# Antibody swaps against a Bacteroidales DUF3791 domain-containing protein

Target: MNKEQQDKAMFVSFCIEQYAKAKNMATEDVVNLFEQYGIAEHFCEFYDVLHTQGGQWLVEEIDKMINERRK

Starting Fv, numbered sequentially along each chain: VH: QVQLQQSGPRLVRPSQTLSLTCAISGDSISSDDSQWSWIRQSPSRGLEWLGRTLVFLSGSNDYAVSVKSRITVNPDTSRNQFTLQLNSVTPEDTALYYCARRNLLYGDDDSDYWGQGTLVTVSS VL: QSALTQPASVSGSPGQSITISCTGTSSGVGDLDVVTWYQQHPDKAPKVLLYYVKYRASGVSSRFSGSKSGNTASLTISGLQAEDQADYHCSSYADNREHVFGGGTKLTVL

The predicted pose of the binder on its target:
Amino acid sequence: MNKEQQDKAMFVSFCIEQYAKAKNMATEDVVNLFEQYGIAEHFCEFYDVLHTQGGQWLVEEIDKMINERRK
Amino acid sequence: QVQLQQSGPRLVRPSQTLSLTCAISGDSISSDDSQWSWIRQSPSRGLEWLGRTLVFLSGSNDYAVSVKSRITVNPDTSRNQFTLQLNSVTPEDTALYYCARRNLLYGDDDSDYWGQGTLVTVSS
Amino acid sequence: QSALTQPASVSGSPGQSITISCTGTSSGVGDLDVVTWYQQHPDKAPKVLLYYVKYRASGVSSRFSGSKSGNTASLTISGLQAEDQADYHCSSYADNREHVFGGGTKLTVL
């Protein structure tokens, strides 16, 4: 796995942990939720923009994405 | 509008099992935006969270350490309700019990919903 | 033995501002990034006022504001009104996903 792939994997792990903390969920449950709605793929695709954002902003963005995609 | 209606006994003997039911209307217990919880309140201990379930994520449950050995939260999707079972009660379990729904997707126009409360007395 | 410490009571006069503190102890409550504030009137269930330290729940007046400094979160009520007389609770999460509440603060409006 190259440096770019490692950086993106670490960022997705950060998003999972931030979301789990914010929602009081086990990380395994957050992984399943992210898989259902393609959240990890989105954060990898837009890594260059999103990785500079704070944890609270990321949690709110994930909420918006899930809400839009479940409609 | 979401409404939570509680039912169950108000008097329980020590060493018995306390069972309470929370019936949900206006939403599905399987909704992928909801956490379903039990909380109790007493003058001496204040608010205490007891546990929660995430029905849509394979029934993932978390319980407070203080009751983990005695508690079960059971969803019943066919009846759109969830129950609290607390085994081996003592007078220290005397409290006002609430069920509650928390919206997972805060940031829109959502609020928590709470049942009306059930005062349970544990006494010989 | 709450992991979150609140003053037992505070008081103020109509029109004043008051602040209620919520301080994490060393018993496993982290940096207080996720703090929820509840208002509870007599014989009623608690109602969420603020979540994530400072964001107001829907329909909550802008007179309620929240902040955090170090290991202490604060609820501030400006322009105090008689209907603000209630119990106020803070909550957060311990590292093991345990939901913890402060002991509560009784606000009296004089």

All structures and binding outcomes below were predicted by a computer model, and none was measured.

## Round 1: VH Tyr106 to Arg

VH Tyr106, in CDR-H3, only grazed target Lys23 and Asp63. Swapping it for Arg left predicted binding about the same, so the starting design remained the incumbent. Arg hydrogen-bonded to Asp63 through its backbone but formed no salt bridge, suggesting that its charge went unused.

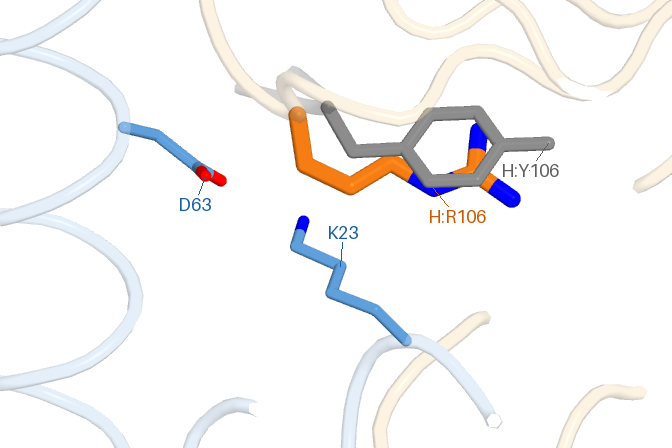
VH Tyr106 to Arg, with the old side chain gray, the new one orange, and target Lys23 and Asp63 blue. Dashes in these pictures mark polar contacts in a single prediction; the discussion ignores those that don't recur across predictions.

## Round 2: VL Arg97 to Met

VL Arg97, in CDR-L3, lay against target loop residues Asn24, Met25 and Ala26, its backbone hydrogen-bonded to Asn24. The Met variant was predicted to bind worse and was dropped. It could not be placed reliably, so contacts offered no explanation.

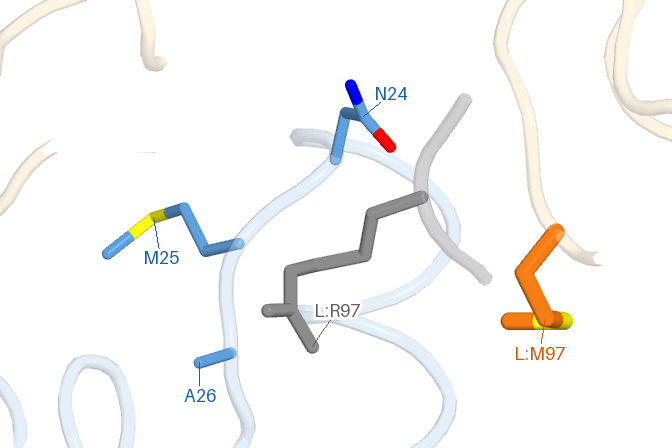
VL Arg97 to Met, overlaid on the incumbent's pose, with target Asn24, Met25 and Ala26.

## Round 3: VL Asp33 to Glu

In CDR-L1, VL Asp33 rested against target Lys21 and formed a salt bridge with it. Glu made little difference to the prediction and was not kept. The salt bridge survived without the packing, so this charge pair seemed to tolerate either length.

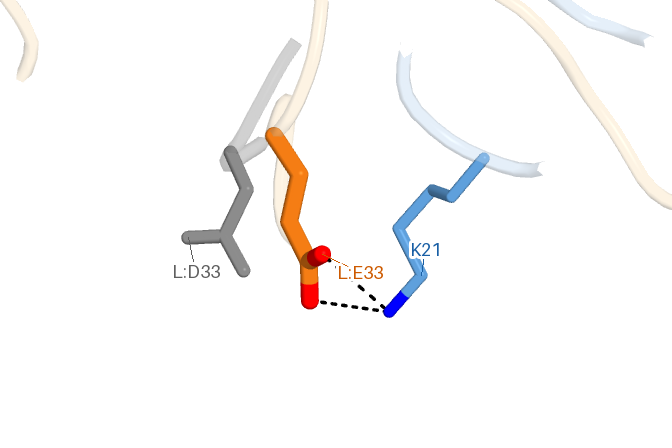
VL Asp33 to Glu beside target Lys21.

## Round 4: VH Tyr106 to Trp

VH Tyr106, with its faint contact to target Lys23 and Asp63, became Trp. This design was predicted to bind better and became the incumbent. Trp packed against target Ala22, Lys23 and Val59, and its backbone bonded to Asp63. The larger ring probably covered nonpolar surface that Tyr had missed. Elsewhere, VL Tyr55 gained a hydrogen bond to target Gln56, while VH Gln35 and VL Tyr52 lost theirs to target Lys23.

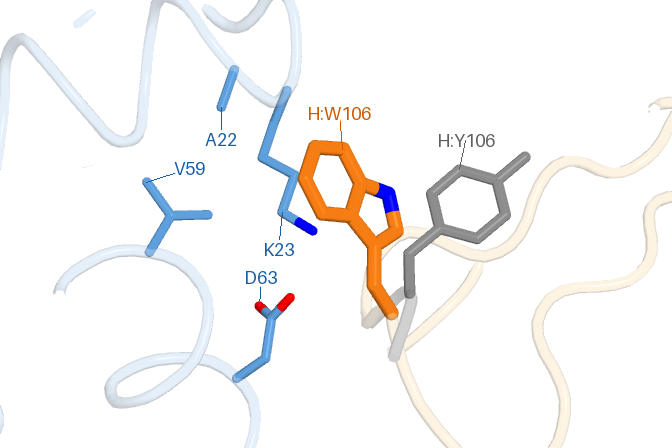
VH Tyr106 to Trp with target Ala22, Lys23, Val59 and Asp63.

## Round 5: VH Leu104 to Phe

VH Leu104, in CDR-H3, touched target Lys23 and Met25, its backbone bonded to Lys23. With Phe, expected binding held level, and Leu stayed. Phe preserved those contacts and reached target Leu33, so a larger hydrophobe apparently fitted without adding much.

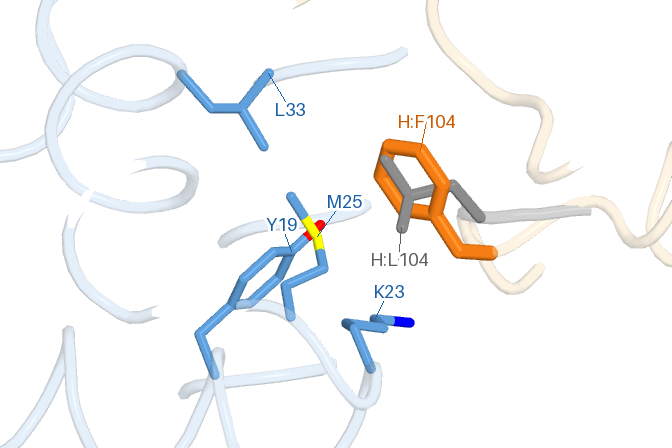
VH Leu104 to Phe with target Tyr19, Lys23, Met25 and Leu33.

## Round 6: VH Leu104 to Glu

The same VH Leu104, lying against target Lys23 and Met25, became Glu. The swap was expected to hurt and was discarded. No dependable structure emerged, though burying a charge against methionine and the hydrocarbon stem of lysine would plausibly be costly.

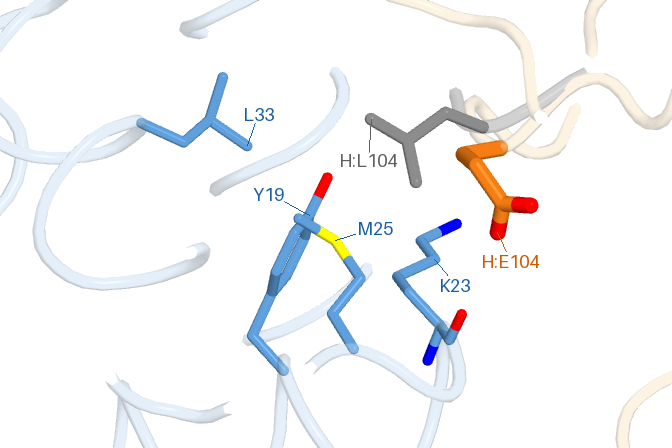
VH Leu104 to Glu with target Tyr19, Lys23, Met25 and Leu33.

## Round 7: VH Leu105 to Trp

VH Leu105, in CDR-H3, sat along a target helix at Asp63, Ile66, Asn67 and Arg70. Trp made the design less likely to bind, by the model, and the incumbent stood. It reached target Tyr19 and Leu33 but left Asp63, while VH Trp106 lost touch with target Ala22. Its bulk may have displaced the loop.

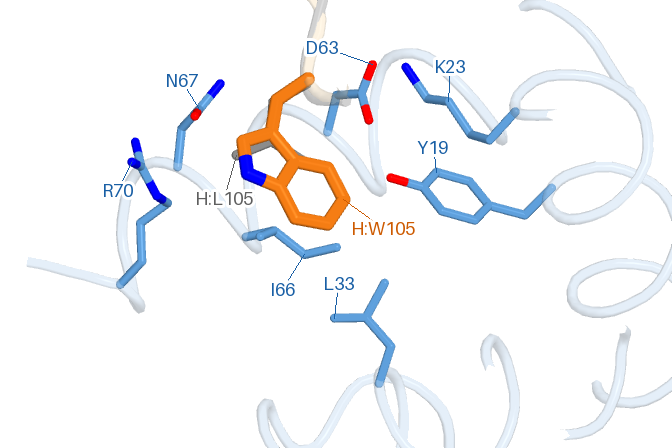
VH Leu105 to Trp with target Tyr19, Leu33, Asp63, Ile66 and Arg70.

## Round 8: VH Trp106 to Ile

VH Trp106, which covered target Ala22, Lys23 and Val59, was replaced by Ile. Predicted binding worsened, so Trp stayed. Ile kept only the backbone bond to target Asp63, and VH Leu105 lost contact with target Arg70. Hydrophobicity without the ring's reach appeared insufficient.

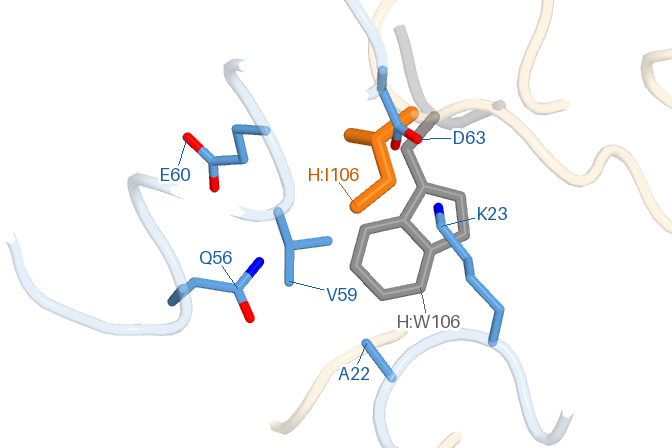
VH Trp106 to Ile with target Ala22, Lys23, Val59 and Asp63.

## Round 9: VH Leu105 to Tyr

VH Leu105, still against target Asp63, Ile66, Asn67 and Arg70, became Tyr. The model made this design more likely to bind, and it took over as incumbent. Tyr traded Asn67 for target Leu33 and, unlike Trp, held on to Asp63. A single ring was probably long enough to span the site without crowding it. VH Arg52 and VL Arg97 also gained hydrogen bonds to the target backbone at Lys23 and Asn24, respectively.

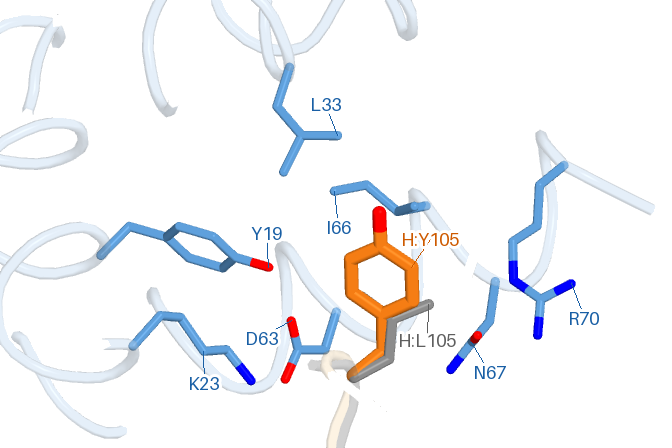
VH Leu105 to Tyr with target Leu33, Asp63, Ile66, Asn67 and Arg70.

## Round 10: VH Asp33 to Asn

VH Asp33, in CDR-H1, leaned on target Arg70 and formed a salt bridge with it. Asn was predicted to bind about equally well and was not adopted. It kept the packing without the bridge, while VH Asp32 gained a hydrogen bond to target Tyr37. The charge seemed dispensable when the shape was preserved.

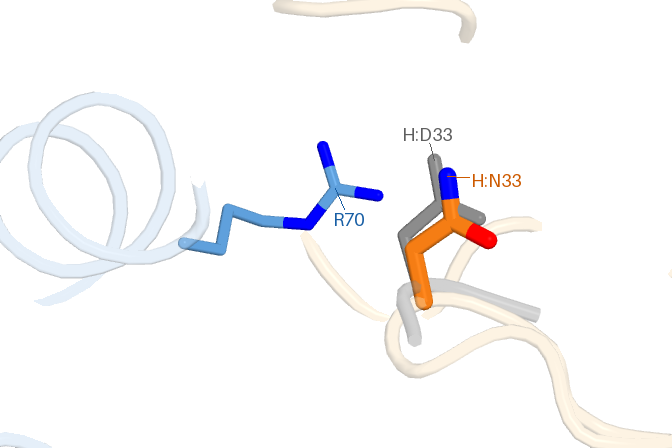
VH Asp33 to Asn beside target Arg70.

## Round 11: VH Asp108 to Glu

VH Asp108, in CDR-H3, had no lasting contact with the target. Glu was expected to help, and this design became the incumbent. Its extra methylene likely supplied the reach to touch target Asn67 and form a salt bridge with Lys71.

Nearby shifts may also have mattered. VL Tyr52 gained hydrogen bonds to target Lys23 and Asp63, while VH Trp106 stopped packing against that lysine.

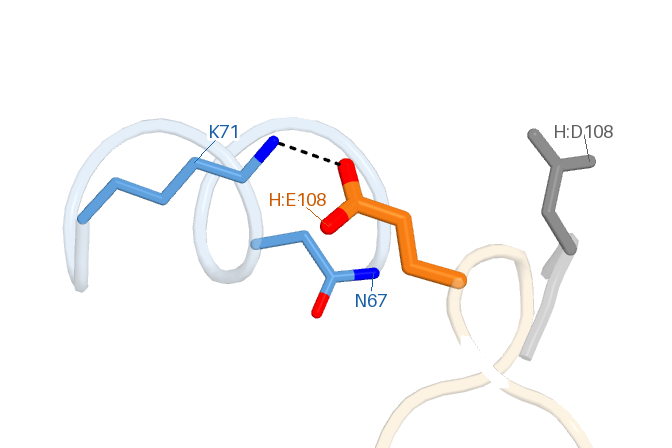
VH Asp108 to Glu with target Asn67 and Lys71.

## Round 12: VH Tyr105 to Leu

VH Tyr105, spanning target Leu33, Asp63, Ile66 and Arg70, went back to Leu. The reversal was predicted to bind worse, and Tyr was retained. Leu regained target Asn67 but lost Leu33, supporting the idea that bridging from Leu33 to Asp63 mattered.

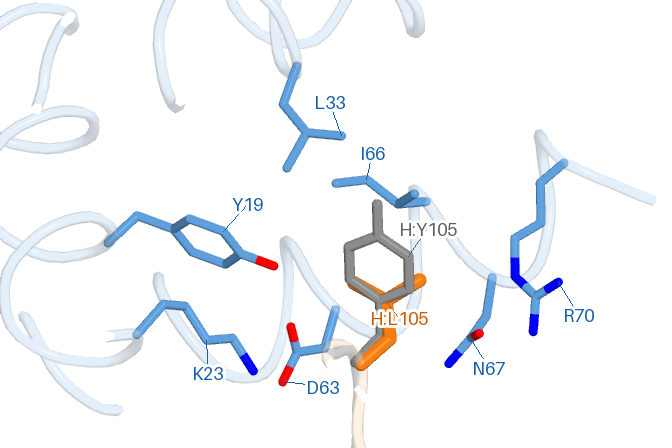
VH Tyr105 to Leu with target Leu33, Asp63, Ile66, Asn67 and Arg70.

## Round 13: VH Arg52 to Val

VH Arg52, in CDR-H2, hydrogen-bonded to the target backbone at Lys23 and Asn24. By the model, Val made binding less likely, so Arg stayed. Val merely brushed Asn24, and its short side chain could donate no hydrogen bonds. New bonds from VH Gln35 and Trp49 to the same target stretch apparently did not compensate.

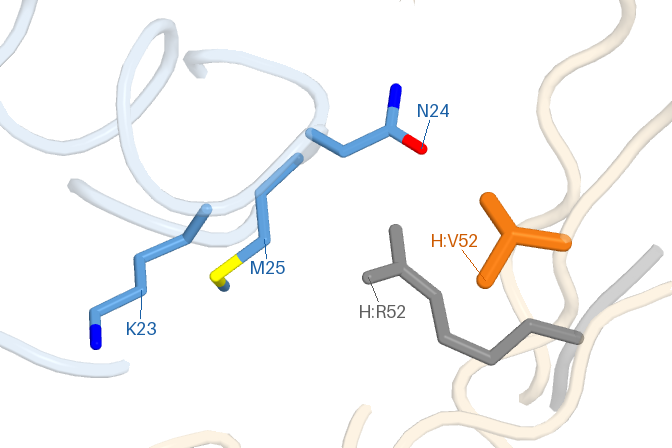
VH Arg52 to Val with target Lys23, Asn24 and Met25.

## Round 14: VH Asp33 to Tyr

VH Asp33, still paired with target Arg70, became Tyr. Predicted binding fell sharply, and the swap was rejected. Tyr lay against target Ile66 and Arg70 without a salt bridge, while VH Arg52 lost its bond to target Lys23 and VH Leu54 left target Met25. Since neutral Asn had been tolerated, bulk was a likelier cause than lost charge.

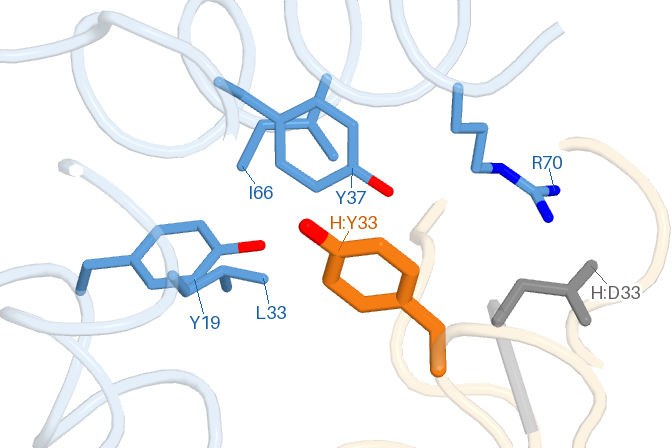
VH Asp33 to Tyr with target Tyr37, Ile66 and Arg70.

## Round 15: VH Trp106 to Asp

By now, the steady contacts of VH Trp106 were backbone hydrogen bonds to target Asp63 and Asn67. Asp was expected to hurt badly and was not kept. It formed a salt bridge with target Lys23 but put negative charge beside Asp63, and VL Tyr52 lost its hold on target Val59 and Asp63. Repulsion and the missing ring probably outweighed the new pairing.

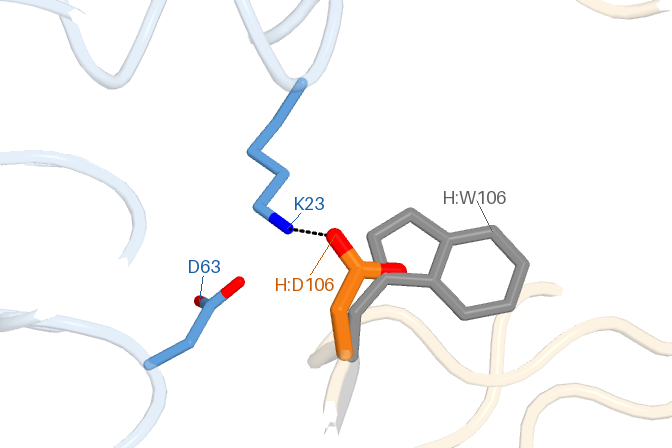
VH Trp106 to Asp with target Lys23 and Asp63.

## Round 16: VH Leu104 to Tyr

VH Leu104, packed against target Lys23 and Met25, became Tyr. The variant was predicted to bind far worse, leaving the incumbent in place. Its pose was too uncertain to interpret. Phe had been tolerated in an earlier design, so a poorly accommodated hydroxyl was one possible cause.

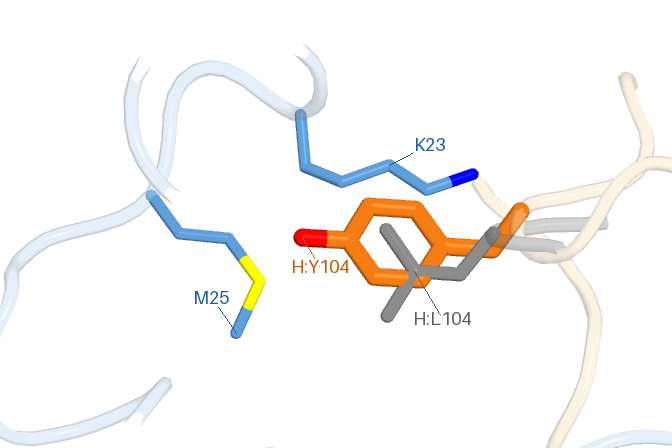
VH Leu104 to Tyr with target Lys23 and Met25.

## Round 17: VL Arg97 to Met

VL Arg97 now touched target Met25 and Ala26, its backbone bonded to Asn24. Met was again expected to hurt, and Arg stayed. Met touched only Asn24, without the hydrogen bond, and VL Tyr93 came away from target Ala22 and Lys23. Arg may have helped seat CDR-L3 as a whole.

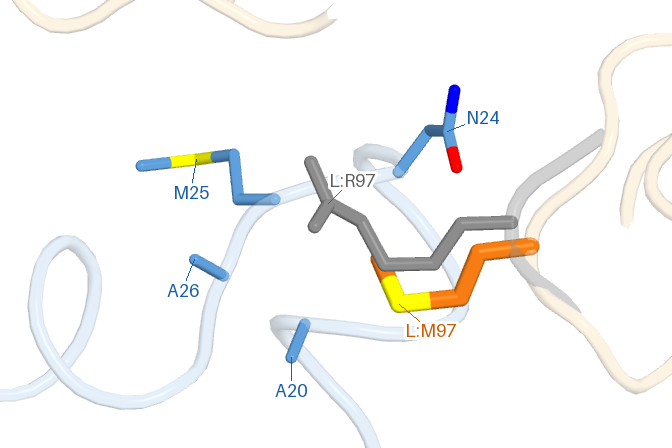
VL Arg97 to Met with target Ala20, Asn24, Met25 and Ala26.

## The final design: VH Leu105 to Tyr, Tyr106 to Trp and Asp108 to Glu

The incumbent from round 11 was the best overall. With these three CDR-H3 swaps, it was predicted to bind far better than the start, and its interface was modelled with confidence.

Final sequence: VH: QVQLQQSGPRLVRPSQTLSLTCAISGDSISSDDSQWSWIRQSPSRGLEWLGRTLVFLSGSNDYAVSVKSRITVNPDTSRNQFTLQLNSVTPEDTALYYCARRNLYWGEDDSDYWGQGTLVTVSS VL: QSALTQPASVSGSPGQSITISCTGTSSGVGDLDVVTWYQQHPDKAPKVLLYYVKYRASGVSSRFSGSKSGNTASLTISGLQAEDQADYHCSSYADNREHVFGGGTKLTVL

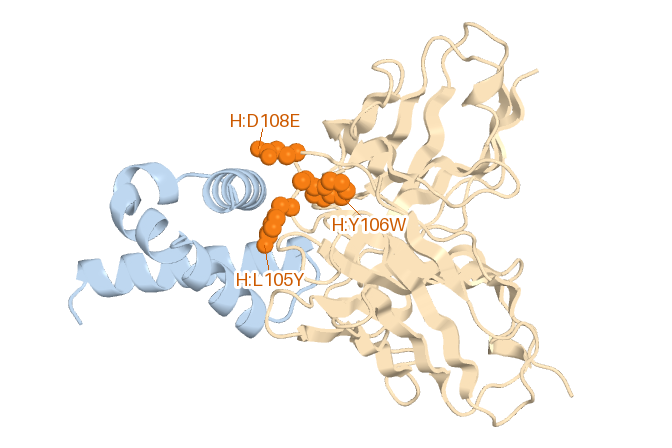
The final complex, with the target pale blue, the binder pale orange and the changed side chains as orange spheres.

## What this target wants from a binder

The predictions favored a CDR-H3 fitted closely to the target's helices. That meant nonpolar Leu or Phe at VH 104 against target Lys23 and Met25, Tyr at VH 105 spanning target Leu33 and Asp63, the broad ring of Trp at VH 106, and Glu at VH 108 reaching target Lys71.

Around target Asn24, they favored keeping Arg at both VH 52 and VL 97. There was more latitude at VL 33, where Asp or Glu paired with target Lys21, and at VH 33, where Asp or Asn suited target Arg70.

The swaps most worth avoiding, by the model, were Tyr at VH 33 or VH 104 and Asp at VH 106, beside target Asp63. Smaller but clear predicted losses came from Glu at VH 104, Trp or Leu at VH 105, Ile at VH 106, Val at VH 52 and Met at VL 97.